Student: A leucine juts from a helix in the middle of this site, on a putative integrase from Enterobacterales. The binder is a nanobody.

Target sequence: MSSPKRFRFTNQLIKSLPPNTSDARSTDAEYSDTEISGLKCLVSRREGRKKFLLRYLYHGRKRAIAIGHWPEVDVNLARQIAIEHKRSLATGTDPKQERENKRMELTFDELFNQHYLPWAKSAKRSWGKDVQRYRDHIRPAIGQRLLSDITPASILRLQQTLSTSLSAATCNRVIVLIKAVFTWAGRQSMTSVHPARVGTASQGEQRPTALFHRGRNSSYFSLRR

Starting nanobody: QVKLEESGGGLVQAGGSLRLSCAASGRISSVYYMGWFRQTPGKERELVAAIKWSGGSAHYADSVKGRFTISRDNAKSTVYLQMNSLKPEDTAVYYCAAGDGFDGFDYWGPGTQVTVSS

In silico complex, binder last:
Amino acid sequence: MSSPKRFRFTNQLIKSLPPNTSDARSTDAEYSDTEISGLKCLVSRREGRKKFLLRYLYHGRKRAIAIGHWPEVDVNLARQIAIEHKRSLATGTDPKQERENKRMELTFDELFNQHYLPWAKSAKRSWGKDVQRYRDHIRPAIGQRLLSDITPASILRLQQTLSTSLSAATCNRVIVLIKAVFTWAGRQSMTSVHPARVGTASQGEQRPTALFHRGRNSSYFSLRR
Amino acid sequence: QVKLEESGGGLVQAGGSLRLSCAASGRISSVYYMGWFRQTPGKERELVAAIKWSGGSAHYADSVKGRFTISRDNAKSTVYLQMNSLKPEDTAVYYCAAGDGFDGFDYWGPGTQVTVSS
């Protein structure tokens, strides 16, 4: 007798599921958890590998997101992840698209070298200075950060660090470059955040912290959207 | 992508404690979950604990609930496993792992040995 297709998942029951040996029309056997709606365990034909996924509807269309393979992802962790995805759905977000967007989000280094710099080489005479300032002062601090993870605090910290070893004029040029890269990226729809924006305008979001740079020739830096 | 390195393993007597650390580097902000796994020779690798990178929700295997605590330090990009009331059956190689929200855990550390003597 084959195992029932719907049951309350336990690690013992998942472990006991046989490899899929059913008719030629099935590639994987699919089992449904009775505790979490949409949580599935797929069992492969040959090796009996067991995979969890969540099947769901998004704007009326059937979709699925992979969760992980048993036993690395056990039943309780699979349920916790499924519940988290269902919370995203309840707020109107497609969890698969959300994770795909996060995976594809650029680091500052990728934005600078792969997108900004090619444009700057054709648009500006001073692009060589941009490269120097980036490599010397920006890359060590924020180069590996995802764009969405670069905060006003990150920029303030960098500005303060630079001001202890560089002239005010040089520090200002570095901050201006960061602003220029984010402004350019925003115009290209590569990011919706601008942690280095100068100004005081509010757009109904948390206002960026204004940055102060002490010393001769200091400039103020205020992050706005 | 993400690179992981464990530390803090070693030899400890039953009833004792150890704290494992896992330093993460690379595209850390894309990480969805981090976790600890353990493996004894001849057995399957088993999940010990996992923590959601944002929000800090934690999950534990039944065998370690109440004894082990997973935690995270965002500033150091580090995940910890505090192991208390250790038993000889906790002896294993412990692995740190991370996933980006697609199909479980894709990134793995080299592992650190924990040995609990009776």
């Amino acid at each position: 007798m084959s195992s029932p297709k719907r049951f309350r998942f336990t690690n013992q029951l998942i472990k006991s599921l046989p490899p899929n040996t059913s008719d030629a029309r099935s590639t994987d056997a699919e089992y449904s958890d009775t505790e979490i709606s949409g949580l599935k365990c797929l069992v492969s034909r040959r090796e009996g590998r067991k995979k969890f996924l969540l099947r769901y509807l998004y704007h009326g269309r059937k979709r699925a997101i992979a969760i992980g393979h048993w036993p690395e992802v056990d039943v309780n962790l699979a349920r916790q992840i499924a519940i988290e995805h269902k919370r995203s759905l309840a707020t109107g977000t497609d969890p698969k698209q959300e994770r795909e967007n996060k995976r594809m989000e650029l680091t500052f280094d990728e934005l600078f070298n792969q997108h900004y710099l090619p444009w700057a080489k054709s648009a500006k005479r001073s692009w060589g200075k941009d490269v120097q300032r980036y490599r010397d002062h920006i890359r060590p601090a924020i180069g590996q950060r995802l764009l969405s993870d670069i905060t006003p605090a990150s920029i303030l910290r960098l500005q303060q660090t630079l001001s202890t070893s560089l002239s005010a004029a040089t520090c200002n040029r570095v901050i201006v470059l960061i602003k220029a890269v984010f402004t350019w990226a925003g115009r290209q729809s590569m990011t919706s955040v601008h942690p280095a924006r100068v100004g005081t305008a509010s757009q109904g979001e948390q206002r960026p912290t204004a940055l102060f740079h002490r010393g001769r020739n200091s400039s103020y830096f205020s992050l706005r959207r | 992508q993400v690179k992981l390195e464990e530390s803090g393993g070693g030899l400890v007597q039953a009833g004792g404690s150890l704290r494992l650390s896992c330093a993460a580097s690379g595209r850390i902000s894309s990480v969805y979950y981090m976790g600890w796994f353990r493996q004894t020779p001849g057995k399957e690798r088993e999940l010990v604990a996992a923590i959601k990178w944002s929000g800090g929700s934690a999950h534990y295997a039944d065998s370690v609930k109440g004894r082990f605590t997973i935690s995270r330090d965002n500033a150091k990009s580090t995940v910890y496993l505090q192991m208390n009331s250790l038993k000889p059956e906790d002896t294993a190689v412990y692995y740190c792992a991370a996933g980006d929200g697609f199909d479980g855990f894709d990134y793995w550390g080299p592992g650190t040995q924990v040995t609990v003597s009776s």

How do they meet?

Tutor: The nanobody's Y33, L47, A50, H59 and F105 surround that leucine, target L77. Numbering is sequential along each chain, with no antibody scheme. All structures and binding effects here are predictions, not experimental results. Each mutant is made from and compared with the reference, the best design so far.

Student: What do R27L in CDR1 and G101T in CDR3 do?

Tutor: They are expected to hurt. R27 forms a salt bridge with target E110 and a hydrogen bond to the E105 backbone, whereas leucine rests against target T107 and Q144. T101 adds a bond to the target's I67 backbone, but that may not repay the lost charge pair.

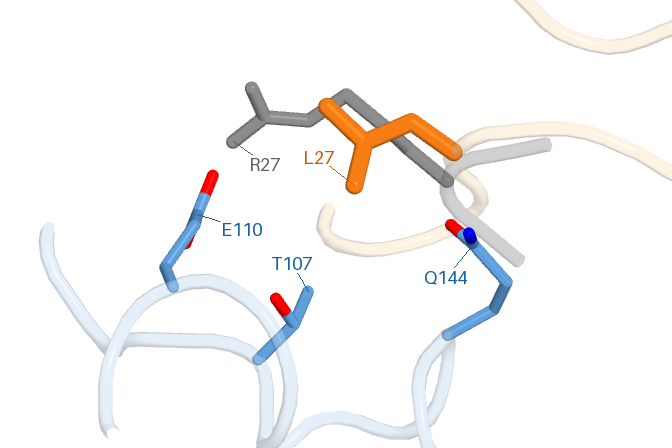
R27L is shown with the old side chain gray, the new one orange, and target T107, E110 and Q144 blue. These views use one predicted model apiece and draw its polar contacts as dashes; some don't hold up in repeat predictions, and the text doesn't count them.

Student: And A50W and H59I in CDR2, with D100E and F105A in CDR3?

Tutor: That mutant scores far below the reference, with no reliable placement on the target. A50, H59 and F105 all touch target L77, and H59 also bonds to target D74. Tryptophan might crowd this cluster while alanine hollows it out.

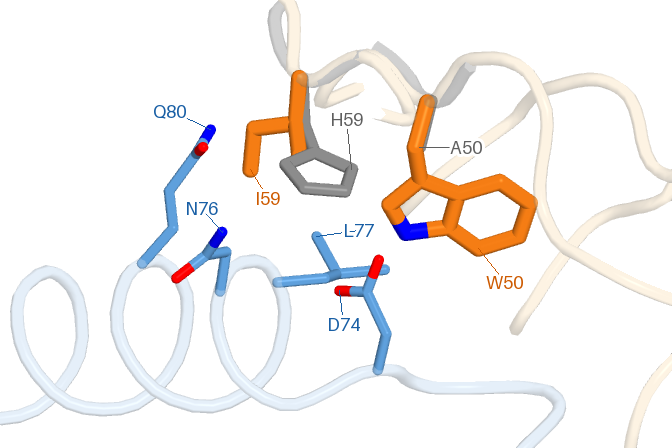
H59I and A50W appear with target D74, N76, L77 and Q80.

Student: What about Y33G in CDR1 with D103S in CDR3?

Tutor: It is expected to hurt badly, and its pose is uncertain. Glycine removes a tyrosine that covers target L77 and I81 and hydrogen-bonds to Q80 and E84. That seems a greater loss than altering D103's contact with target A66, though the pair doesn't separate them.

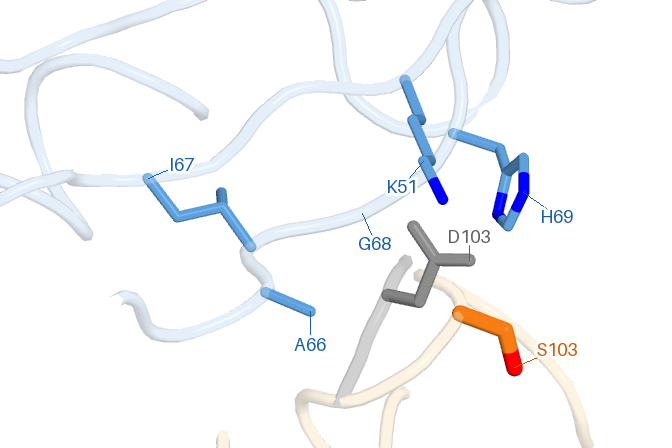
D103S is drawn beside target K51 and A66 through H69.

Student: Suppose we combine S29K, Y32I, S57R and F105Y across the loops.

Tutor: The result is far below the reference, with no dependable new contacts to inspect. Isoleucine lacks the hydroxyl that Y32 offers target E84, while F105Y adds one near the target's nonpolar V73 and L77. Either could matter, as could the added positive charges.

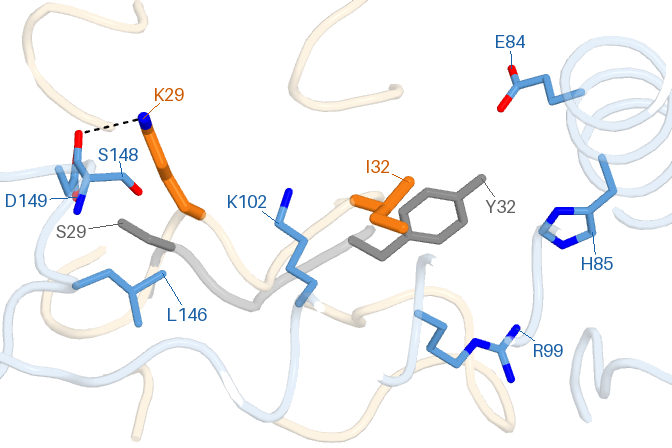
S29K and Y32I are shown with target E84, H85, R99 and L146.

Student: How about S29R with G101E?

Tutor: These are expected to hurt greatly, and no clear pose emerges. S29 lies against target L146, and G101 only grazes target I65, A66 and R99. Long, charged replacements may fit poorly, but the contacts don't establish why.

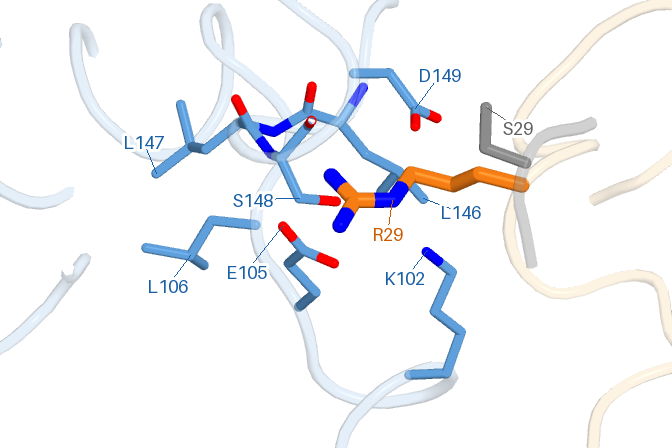
S29R appears among target K102, E105, L146 and D149.

Student: What happens with Y33L and the CDR2 mutation A58V?

Tutor: It scores far below the reference. Leucine merely brushes target I81, giving up the tyrosine's broad packing and its bonds to target Q80 and E84. Binder Y32 also loses its bond to that glutamate. Gains such as V58's backbone bond to target Q80 apparently cannot compensate.

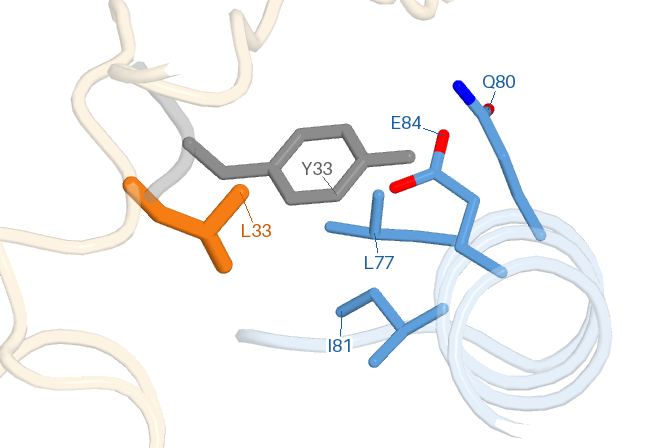
Y33L is shown with target L77, Q80, I81 and E84.

Student: And R27F, A58S, D100R and D103N?

Tutor: Together they are expected to hurt severely. The placement is unresolved, but the new side chains cannot make the salt bridges from R27 to target E110 or from D100 to target R103. R100 might also be repelled by the target's arginines.

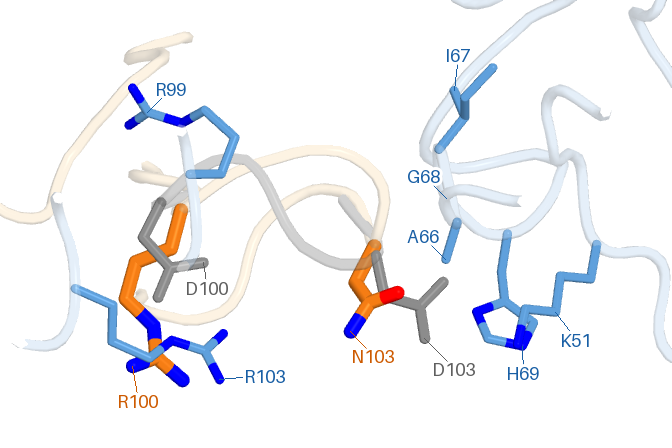
D103N and D100R appear with target K51, H69, R99 and R103.

Student: Where does S30A with F105Q land?

Tutor: Far below the reference, without a trustworthy pose. S30 bonds to target R99 through its backbone, which alanine could also do. Suspicion therefore falls more on the polar glutamine replacing a ring that lies against target V73 and L77.

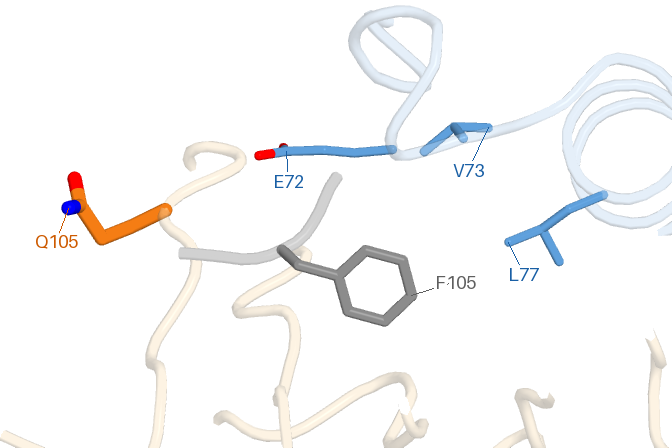
F105Q is drawn with target E72, V73 and L77.

Student: What of S57L in CDR2 and F102W in CDR3?

Tutor: This mutant scores below the reference. L57 settles against target Q80 and E84, which serine hardly reaches. The larger ring at 102 keeps target E100 and R103 but trades R99 for K96. These contacts don't readily explain the decline.

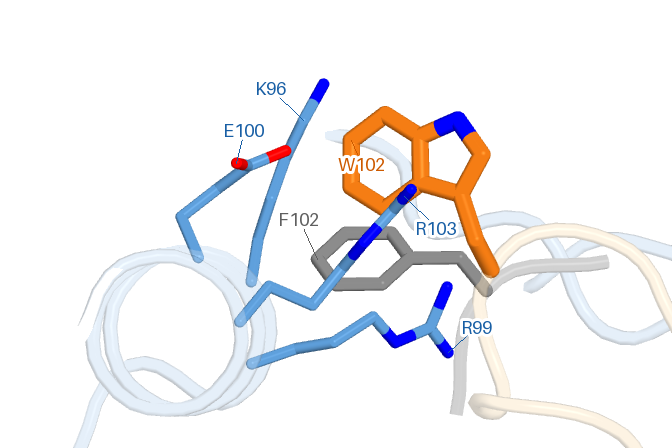
F102W is shown with target K96, R99, E100 and R103.

Student: How do G26A, Y32N, Y33I and G104P fare?

Tutor: They are expected to hurt a great deal, leaving the binding mode unclear. Both CDR1 tyrosines facing target E84 disappear. G104 also pairs its backbone with that of target I67, and proline, rigid and lacking an amide hydrogen, could disrupt that arrangement.

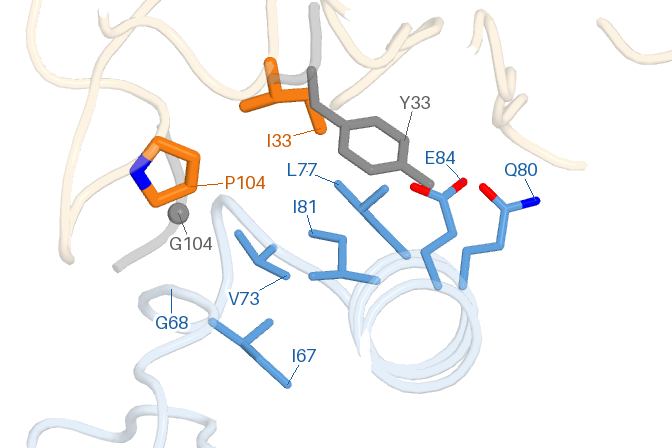
Y33I and G104P appear with target I67, L77, I81 and E84.

Student: And V31I with Y33S, both in CDR1?

Tutor: The pair falls far below the reference, with no settled pose. V31 scarcely meets the target, whereas serine is probably too short to replace Y33 along the target helix. Every replacement of Y33 so far fares badly, though always in company.

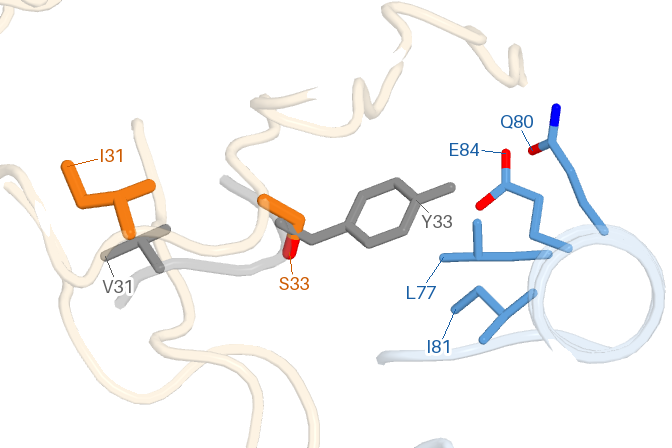
Y33S and V31I are drawn with target L77, Q80, I81 and E84.

Student: What follows from R27Y, F102L, D103V and G104A?

Tutor: They score far below the reference. Y27 touches target E110 without the salt bridge, L102 loses most of the ring's packing along target R99, E100 and R103, and A104 loses the backbone bond to target I67. Position 103 moves from target A66 to H69. The cost is probably shared.

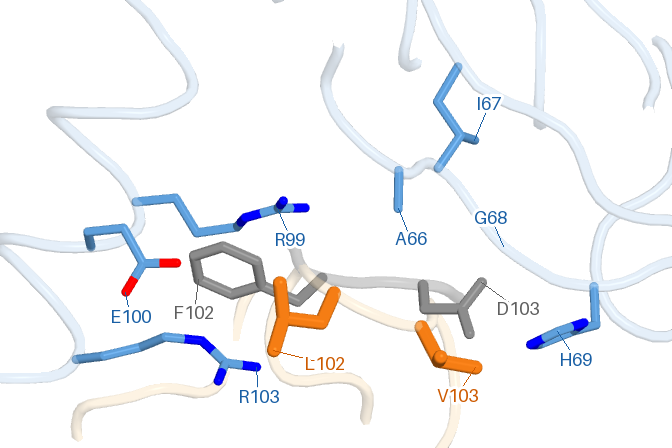
F102L and D103V appear with target A66, H69, R99 and R103.

Student: What about K52N in CDR2 with G101L?

Tutor: This scores above the reference and replaces it, so both mutations carry forward. N52 hydrogen-bonds to target E84, where lysine only packed. L101 reaches target I81, plausibly covering nonpolar surface that glycine leaves open. Binder F105 gains a backbone bond to target E72, while G104 loses its bond to target I67. Neither mutation can be credited alone.

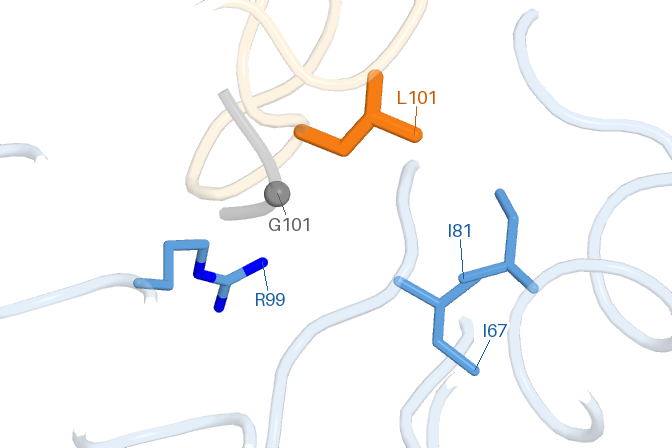
G101L is shown with target I67, I81 and R99.

Student: On that background, what do V31I, Y32N, S57F and D103E do?

Tutor: They are expected to help, and all four join the reference. F57 lies across target L77, Q80 and E84, where serine offered little. E103 keeps a bond to target H69 and adds a salt bridge to K51, perhaps through its longer reach. N32 bonds to target K102 in place of the tyrosine's contacts with I81, E84 and H85, while I31 has no stable partner.

The pose also shifts: the binder's N-terminus meets target E110 and Q114, and Y33 lets go of target L77 and Q80. Notice that V31I and Y32N both occur in earlier, poorer mutants, so a group's outcome need not apply to each member.

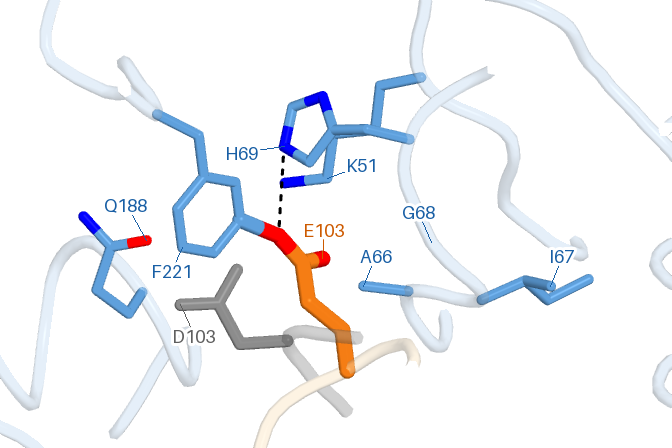
D103E is drawn with target K51, A66 and H69, the old binder overlaid on the new pose.

Student: How about D100W, G104Y, F105N and D106T, all in CDR3?

Tutor: That set scores far below the reference and cannot be placed reliably. It removes D100's salt bridge, now with target R99, and the F105 ring against target E72 and L77. Tyrosine may also crowd position 104, where the reference's glycine again bonds to target I67.

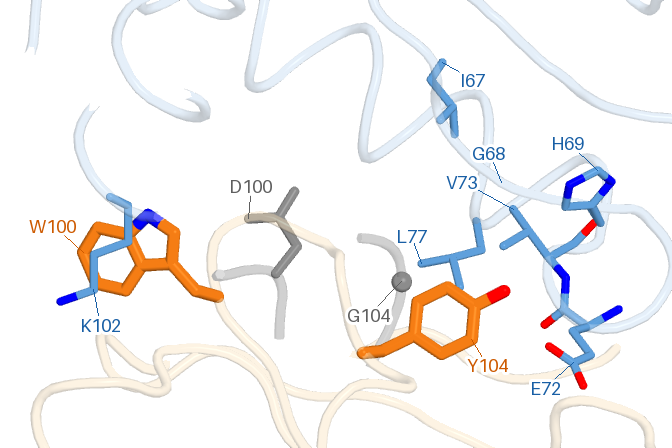
G104Y and D100W appear with target I67, E72, L77 and K102.

Student: And A50M, N52K, G104K and Y107S?

Tutor: They are expected to hurt heavily, and the new contacts are unknown. Long side chains replace the small A50, against target L77, and G104, against target I67, where room may be scarce. Serine also removes the Y107 ring that rests on target Q114 and H115.

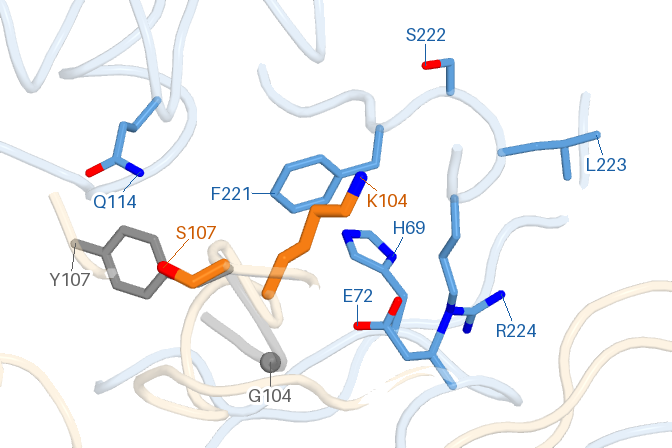
G104K and Y107S are shown with target H69, E72, Q114 and F221.

Student: What do L101I and F105I give?

Tutor: A mutant far below the reference, with no convincing pose. In the reference, L101 now lies against target K102, R103 and L106, and F105 against target E72 and L77. Isoleucine is also hydrophobic but branches next to the backbone, so shape probably matters at one position or both.

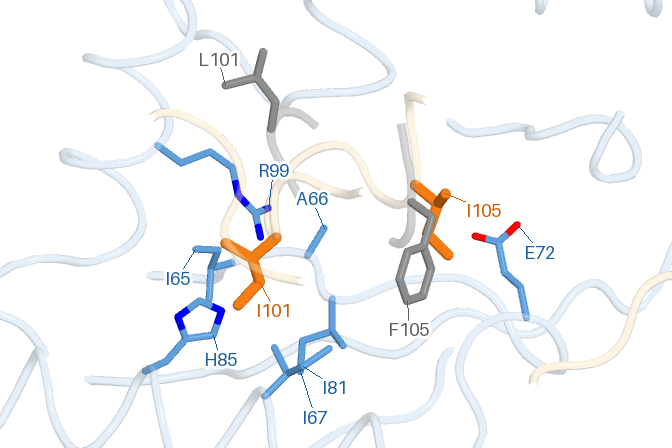
L101I and F105I appear with target I67, E72, I81 and R99.

Student: Which design is best overall?

Tutor: The one carrying V31I, Y32N, K52N, S57F, G101L and D103E. It scores far above the start, with a confidently predicted interface.

Final sequence: QVKLEESGGGLVQAGGSLRLSCAASGRISSINYMGWFRQTPGKERELVAAINWSGGFAHYADSVKGRFTISRDNAKSTVYLQMNSLKPEDTAVYYCAAGDLFEGFDYWGPGTQVTVSS

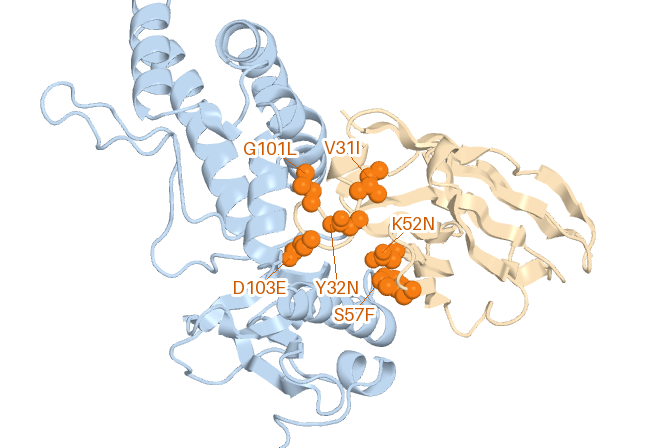
The whole complex shows the target in pale blue, the binder in pale orange, and side chains that differ from the start as orange spheres.

Student: So what does this target want from a binder?

Tutor: The predictions favor enclosing target L77 with the binder's L47, a small A50 and rings at 57, 59 and 105, with Y33 against target I81. They favor complementary charges too: binder R27 for target E110, D100 for target R99, and E103 for target K51. In CDR3 they prefer leucine at 101 and phenylalanine at 102 against target R103 and L106, glycine at 104 beside the target's I67 backbone, and tyrosine at 107 against target H115.

They disfavor shrinking Y33, replacing F105, enlarging A50 or G104, and removing those charge pairs. Since every mutant combines mutations, each single-position preference remains an inference.